A glutamate on the side of a helix sat at the heart of this site, with a nanobody's CDR2 loop folded against it. It belonged to our target, an MmcQ/YjbR family DNA-binding protein from Runella.

The target sequence was: MIDVEQAYTILSGVPTAVEVPHFDKPAYKIRGKIFATFNIENKWVTIKLTPEQQTIWCEDPSFYPVPNKWGQYGWTHVDLNRVKKAAFIGAIETACHNIINKEPNRKRK

The starting nanobody was: QVQLVESGGGLVQPGGSLRLSCAASGFSFSDGNALYMGWFRQAPGQGLEAVAAIFVALGSIYYADSVKGRFTISRDNSKNTLYLQMNSLRAEDTAVYYCAALLFHDDPSRSVQTYWGQGTLVTVSS

Predicted structure:
């Protein structure tokens, strides 16, 4: 399990992570894109995975798709009461990797 | 017990090069107990800026836009050492450079923690 302080430390510790308000919960950005949101009240972190990655990660019951259209796009809840520390770290890296290795759209002048 | 020790800082002219090293002890780069290892810098009167980082499990590499193409981060797992090759240095690269690693421990009672070196000064001046 991951407590709230540990989750905060990991999320805010990502290089260049910026904590921003997202409705009534913090979101975390790298390179201007949200990789995770943190629902402190419900003790879950929601991460952006590809749908293919989501399928793999959700074999661990600590991970489950967001129960709406966003889940179909790869958004995945991580239950902090169940997840092992190494799995949480690996999932956070996977979400960050997807952003770091995507070419940003730089068509603006 | 975890220690990060930077070296390689100094005075250099604009356009010059330096190579920073960060020797790690108390954990192994090979163990996969880190989210990342990286370099941060703090210029006088400024906050910390992430310069470059290696994410450990997948090997993803982050660079700040201001250093991309000029700086190269690398590691040597056999020497437990992280490097930053800094080329085409500019006056605005003047800062104290810190090595950092975000580690997690196997013991469920131990906290996740970022460890910092003491810093090494890089001065780029004519």
């Amino acid at each position: 399990m991951i407590d709230v302080e540990q989750a905060y430390t990991i999320l805010s510790g990502v290089p260049t992570a910026v904590e921003v308000p997202h409705f009534d919960k913090p979101a975390y950005k790298i390179r201007g894109k949200i990789f995770a949101t943190f629902n402190i009240e419900n003790k879950w972190v929601t991460i952006k995975l590809t749908p293919e990655q989501q399928t793999i990660w959700c074999e661990d019951p600590s991970f489950y798709p967001v129960p709406n259209k966003w889940g179909q796009y790869g958004w995945t809840h991580v239950d902090l009461n169940r997840v092992k520390k190494a799995a949480f770290i690996g999932a956070i890296e996977t979400a960050c990797h997807n952003i770091i290795n995507k070419e940003p759209n730089r068509k603006r002048k | 017990q975890v220690q990060l020790v930077e070296s390689g800082g100094g005075l250099v002219q604009p356009g010059g090069s330096l190579r920073l090293s960060c020797a790690a002890s108390g954990f192994s780069f090979s163990d996969g107990n880190a989210l990342y290892m990286g370099w941060f810098r703090q210029a006088p009167g400024q906050g910390l800026e992430a310069v470059a980082a290696i994410f450990v499990a997948l090997g993803s590499i982050y660079y700040a836009d201001s250093v991309k193409g000029r700086f190269t981060i690398s590691r040597d797992n056999s020497k437990n050492t992280l490097y930053l090759q800094m080329n085409s240095l500019r006056a605005e690269d003047t800062a104290v450079y810190y090595c950092a690693a975000l580690l997690f421990h196997d013991d469920p009672s131990r906290s996740v923690q970022t460890y910092w070196g003491q810093g090494t000064l890089v001065t780029v001046s004519s």

Every structure and every verdict on binding here was computed, and none was measured. Residues were numbered sequentially along each chain, without an antibody numbering scheme.

In the starting model, CDR2 lay against that glutamate, Glu93, and its helical neighbours His97 and Ile100. CDR1, CDR2 and the framework met at the target's loop residue Pro15, while CDR3 reached across to its Lys85. Each mutant was made from the best design so far, the incumbent, and compared with it.

The first edit was Y36D, in CDR1, where the tyrosine had rested on the target's Pro15 and hydrogen-bonded to the backbone of Gly13. The mutant ranked worse. It had no reliable predicted pose, but a short, charged aspartate was probably a poor substitute for an aromatic ring lying against proline.

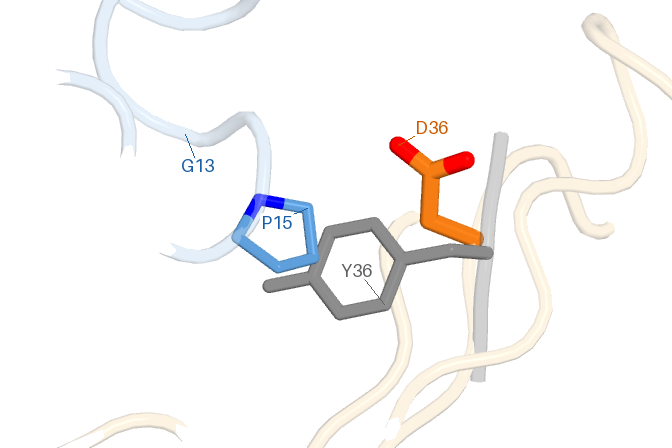
Y36D is laid onto the earlier design's pose, with the old side chain in gray, the new one in orange, and target residues Gly13 and Pro15 in blue. In every panel, a dashed line is a polar contact in that particular model; the text goes by what most predictions agree on, which may be fewer bonds.

Next came A57Y, in CDR2. The alanine had met the target through a hydrogen bond from its backbone to Glu93. This was a predicted gain, and the mutant became the incumbent. The tyrosine kept that bond and also lay against the target's Trp57, Gly90 and Glu93. A glycine leaves an open patch on a helix, and the ring plausibly covered it while reaching the tryptophan nearby.

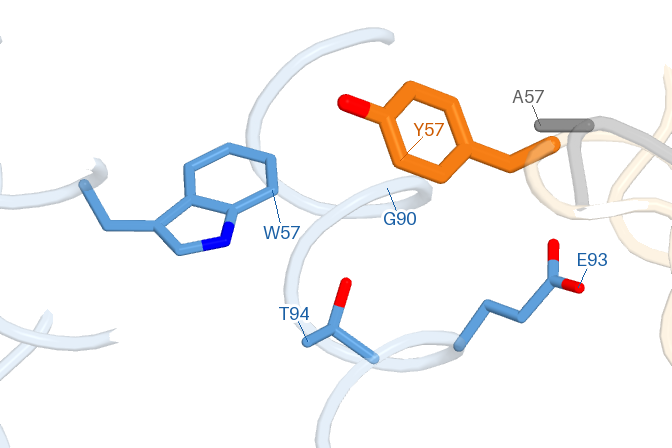
A57Y is shown with target residues Trp57, Gly90, Glu93 and Thr94.

Y36I returned to the binder tyrosine that touched the target's Gly13 and Pro15. The result was a far poorer predicted binder, which could not be placed with confidence. Hydrophobicity alone was apparently insufficient here, since isoleucine offered neither the flat face nor the reach of tyrosine.

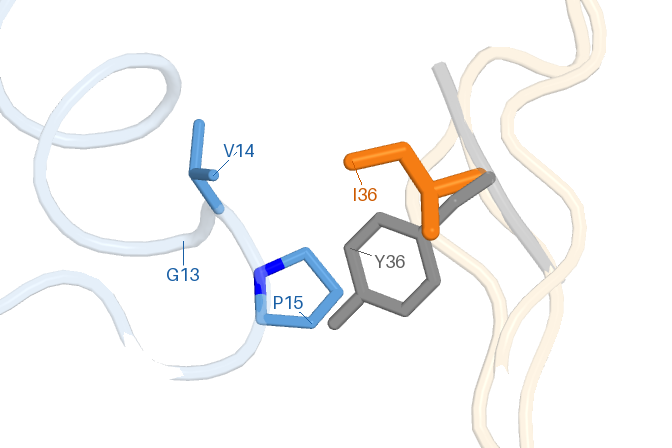
Y36I is overlaid on the earlier pose beside target residues Gly13, Val14 and Pro15.

G59W put tryptophan in place of a CDR2 glycine that had only grazed the target's Glu93. It ranked far worse, and no dependable pose emerged. The loop may have lacked room for so large a ring, or needed a backbone shape that glycine adopts most easily.

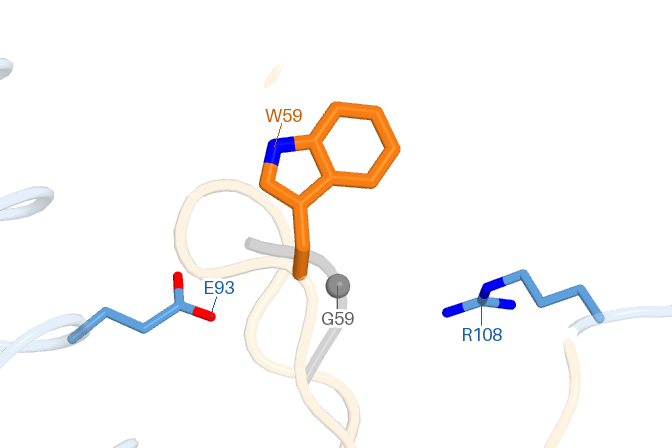
G59W is superimposed on the earlier pose near target residues Glu93 and Arg108.

With Y62N, the edit fell on a CDR2 tyrosine that leaned against the target's Thr16, Arg31 and Ile100. The mutant underperformed in silico, and its placement was uncertain. Asparagine could still form hydrogen bonds, but it was probably too small to span those loop residues and the helix as the ring had done.

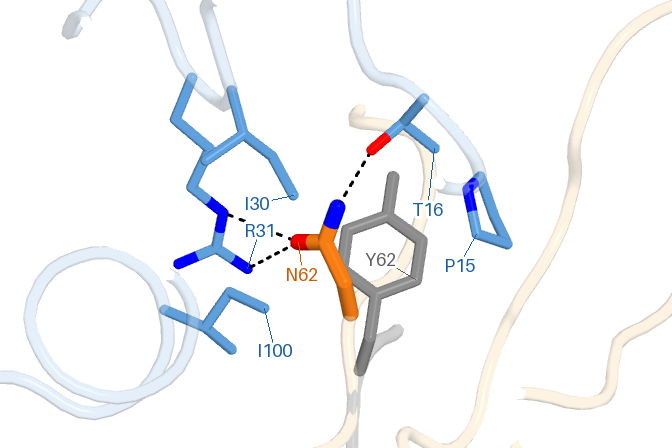
Y62N appears among target residues Pro15, Thr16, Ile30, Arg31 and Ile100.

S60T added a methyl group to a CDR2 serine, which in the incumbent hydrogen-bonded to the target's Glu93 and His97. The predicted gain was large, and the edit was carried forward alongside A57Y. Threonine preserved those bonds, added one from its backbone to Glu93, and nestled against Glu93, His97 and Ile100. The likely lesson was that a small branch could fill spare space along the helix, and perhaps steady the loop, without giving up the hydroxyl.

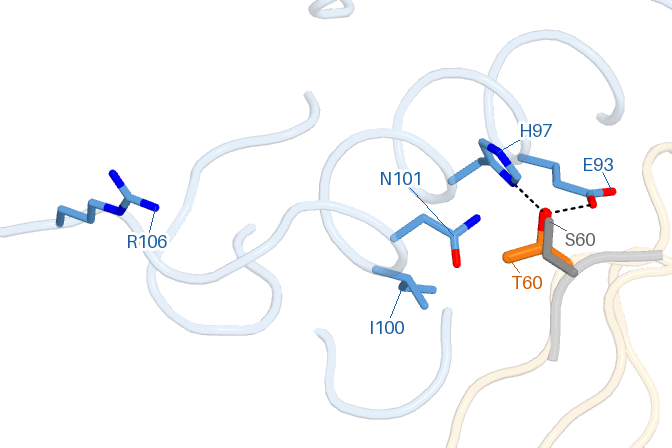
S60T is shown with target residues Glu93, His97, Ile100, Asn101 and Arg106.

Back in CDR1, L35P replaced a leucine tucked against the target's Val14 and Ile89. This mutant ranked far worse. Proline still touched Ile89 but lost Val14, while the binder's Tyr36 picked up packing nearby. In CDR2, Tyr57 left the target's Trp57, and the backbones of Gly59 and Thr60 lost their hydrogen bonds to Glu93. Proline's short, constrained ring seemed to have disturbed the seating of a neighbouring loop as well as its own.

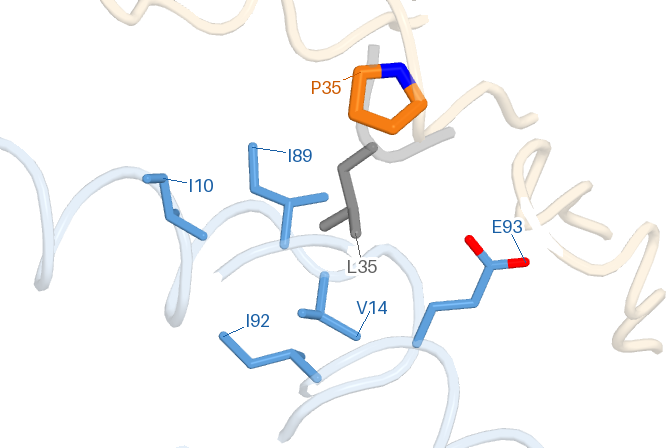
L35P is drawn with target residues Ile10, Val14, Ile89, Ile92 and Glu93.

F55Y added a hydroxyl to the CDR2 phenylalanine that sat among the target's Val14, Pro15, Glu93 and Ile100. A large predicted loss followed, with no trustworthy pose. The ring's surroundings were largely nonpolar, and they presumably offered the hydroxyl too little room or no well-placed partner.

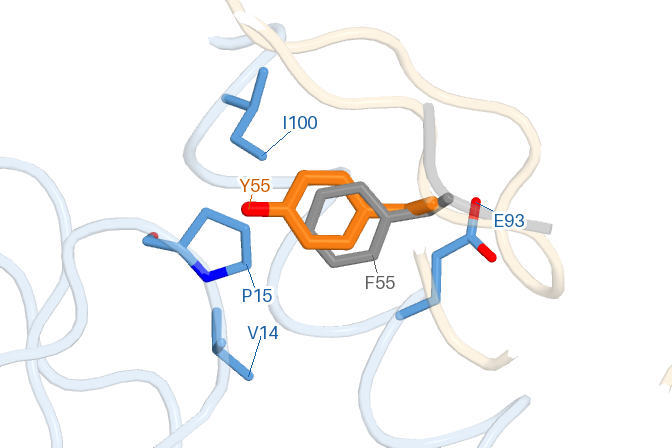
F55Y is laid onto the earlier pose among target residues Val14, Pro15, Glu93 and Ile100.

F55K exchanged the same phenylalanine, with the same neighbours, for lysine. It was a far poorer predicted binder, and its position on the target was unresolved. Any attraction to the target's Glu93 probably could not repay the cost of losing the ring and burying a charge.

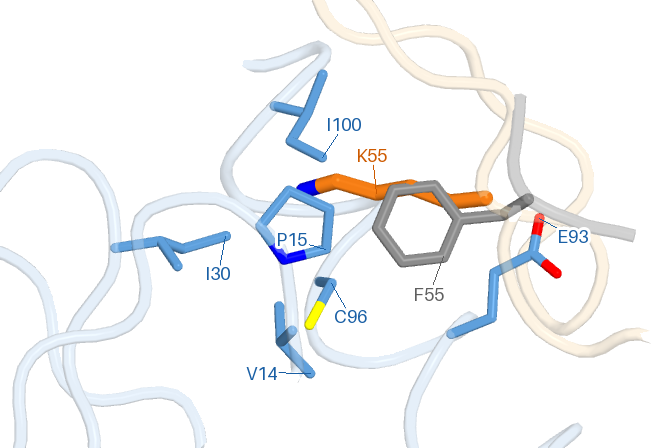
F55K is overlaid on the earlier pose with target residues Val14, Pro15, Ile30, Glu93, Cys96 and Ile100.

Then came Y57T, at the binder tyrosine that covered the target's Trp57 and Gly90 and bonded through its backbone to Glu93. The mutant ranked worse. Threonine held on to Gly90 and the backbone bond but no longer reached Trp57. That supported the idea that contact with the tryptophan was part of what tyrosine had offered over alanine.

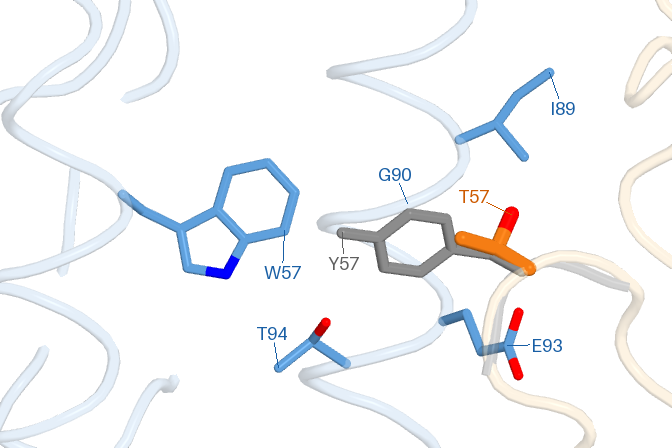
Y57T appears with target residues Trp57, Ile89, Gly90, Glu93 and Thr94.

Y36V changed the CDR1 tyrosine, whose contact in this incumbent was with the target's Pro15. It underperformed badly in silico and yielded no convincing pose. Valine thus joined isoleucine and aspartate in falling short, suggesting that the aromatic ring mattered even when the bond to the target's Gly13 was absent.

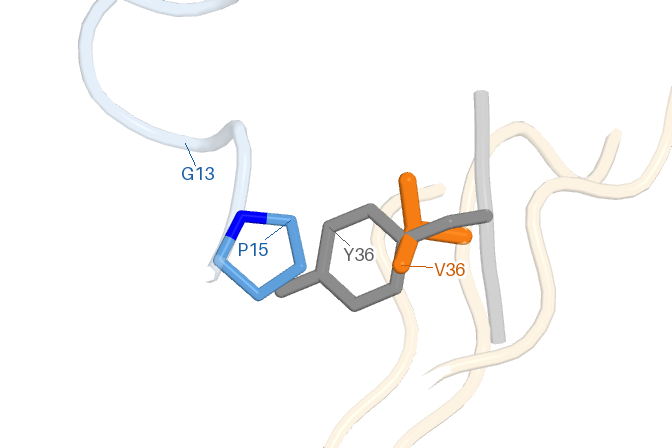
Y36V is shown beside target residues Gly13 and Pro15.

Over in CDR3, D107E lengthened an aspartate that merely brushed the target's Lys85. The ranking was essentially unchanged, so the incumbent stayed. Glutamate found no lasting partner on the target. Lys85 gained bonds to the binder's Asn33, Phe104 and Asp106 and lost one to His105, a reshuffle that apparently brought little net benefit.

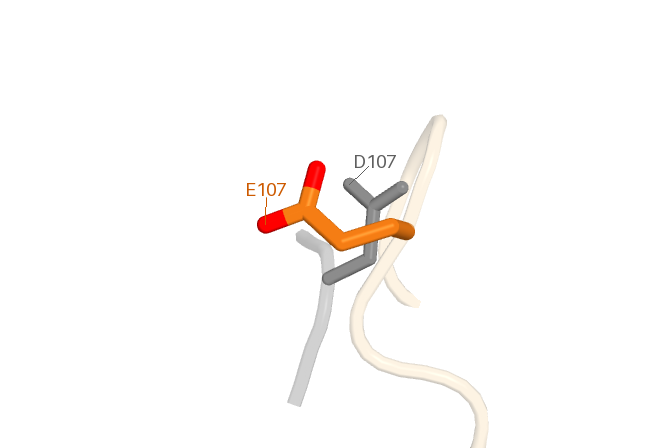
D107E is shown with no target residue close enough to be drawn.

T60Y replaced the binder threonine that hydrogen-bonded to the target's Glu93 and His97 and pressed against Ile100. The predicted loss was large, and the complex could not be modelled with confidence. A space that accepted serine and favored threonine was probably too tight for tyrosine, whose hydroxyl would also have been carried well past the original partners.

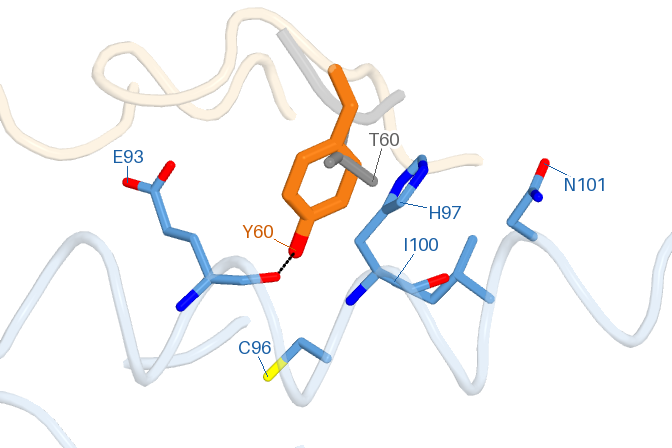
T60Y is drawn with target residues Glu93, Cys96, His97, Ile100 and Asn101.

V56S swapped a CDR2 valine, in only glancing contact with the target's Glu93, for serine. The mutant outperformed the incumbent in silico and took its place. Serine hardly touched Glu93 either. Elsewhere, the binder's Asp106 gained a salt bridge to the target's Lys85, while its Ala53 and Phe55 lost contact with Pro15 and Val14, respectively. These contacts did not clearly explain the gain, though a subtle change in loop shape was possible.

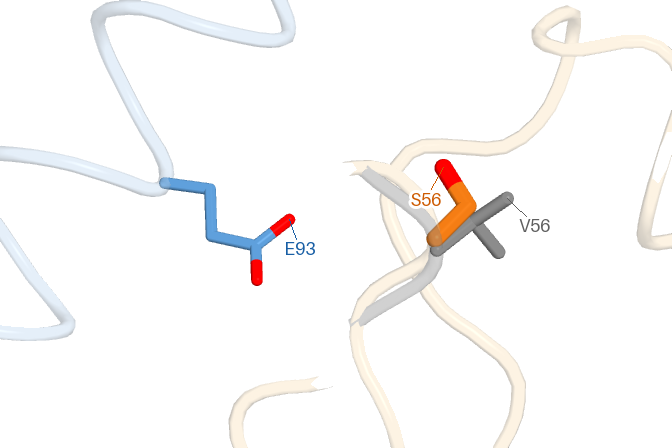
V56S appears next to target residue Glu93.

On this new background came F55K again, with the phenylalanine now resting on the target's Pro15, Glu93 and Ile100. Once more it ranked far worse and lacked a reliable pose. The preference for a nonpolar ring seemed to have survived the edit next door.

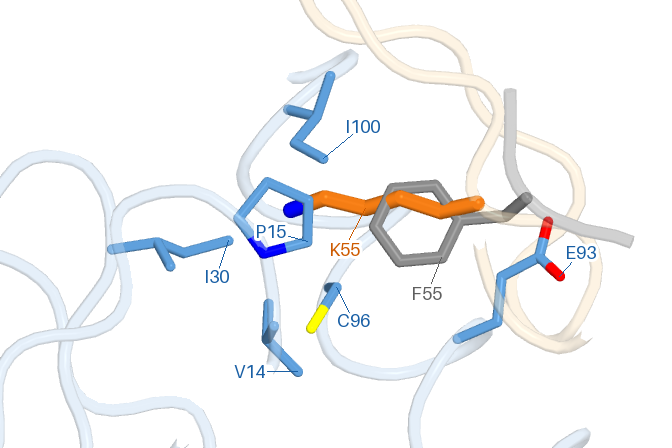
F55K is superimposed on the earlier pose among target residues Val14, Pro15, Ile30, Glu93, Cys96 and Ile100.

Y57D put aspartate where the binder's tyrosine had lain across the target's Trp57 and Gly90, its backbone bonded to Glu93. This made a far poorer predicted binder, with no settled placement. Like alanine and threonine, aspartate lacked the ring's reach, and it probably also brought a repulsive negative charge close to Glu93.

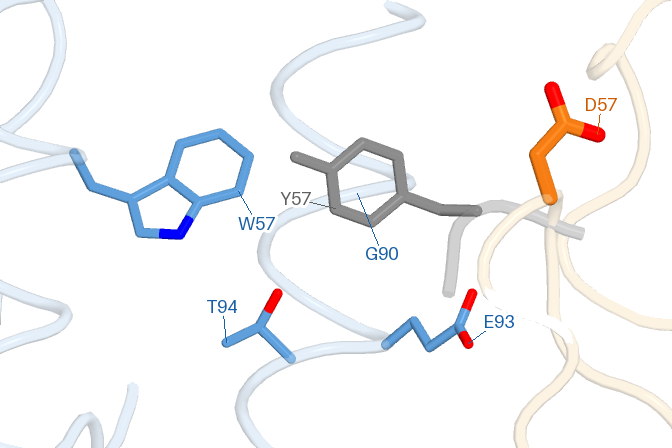
Y57D is laid onto the earlier pose with target residues Trp57, Gly90, Glu93 and Thr94.

The best design overall was therefore A57Y/S60T/V56S, with all its edits in CDR2. It ranked far better than the start, and its interface was predicted with confidence.

Its sequence was: QVQLVESGGGLVQPGGSLRLSCAASGFSFSDGNALYMGWFRQAPGQGLEAVAAIFSYLGTIYYADSVKGRFTISRDNSKNTLYLQMNSLRAEDTAVYYCAALLFHDDPSRSVQTYWGQGTLVTVSS

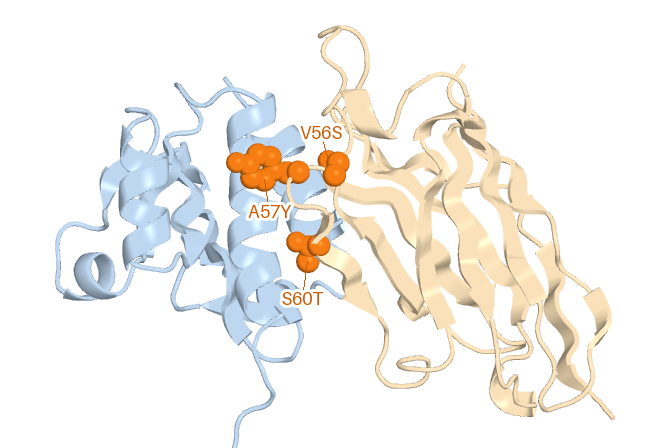
The whole final complex is shown with the target in pale blue, the binder in pale orange, and the side chains that differ from the start as orange spheres.

So what did this target want from a binder? The predictions favored a CDR2 whose backbone, from position 57 through 60, hydrogen-bonded to the target's Glu93. Around that anchor, they favored phenylalanine at binder position 55, a tyrosine at 57 reaching the target's Trp57, glycine at 59, and a threonine at 60 combining a hydroxyl with compact packing. Serine was preferred to valine at 56, for reasons that remained unclear. On the flanks, they favored the binder's Leu35 against Val14 and Ile89, its Tyr36 on Pro15, and its Tyr62 against Thr16 and Arg31.

The final model also placed CDR3's nonpolar Leu102, Phe104 and Val112 around the target's Ile10, with salt bridges from the binder's Asp65 to Arg31 and Asp106 to Lys85, although no mutant tested those positions. The things to avoid, by these predictions, were losing the rings at binder positions 36, 57 or 62, a hydroxyl or positive charge at 55, an acid at 57, bulky aromatics at 59 or 60, and proline at 35.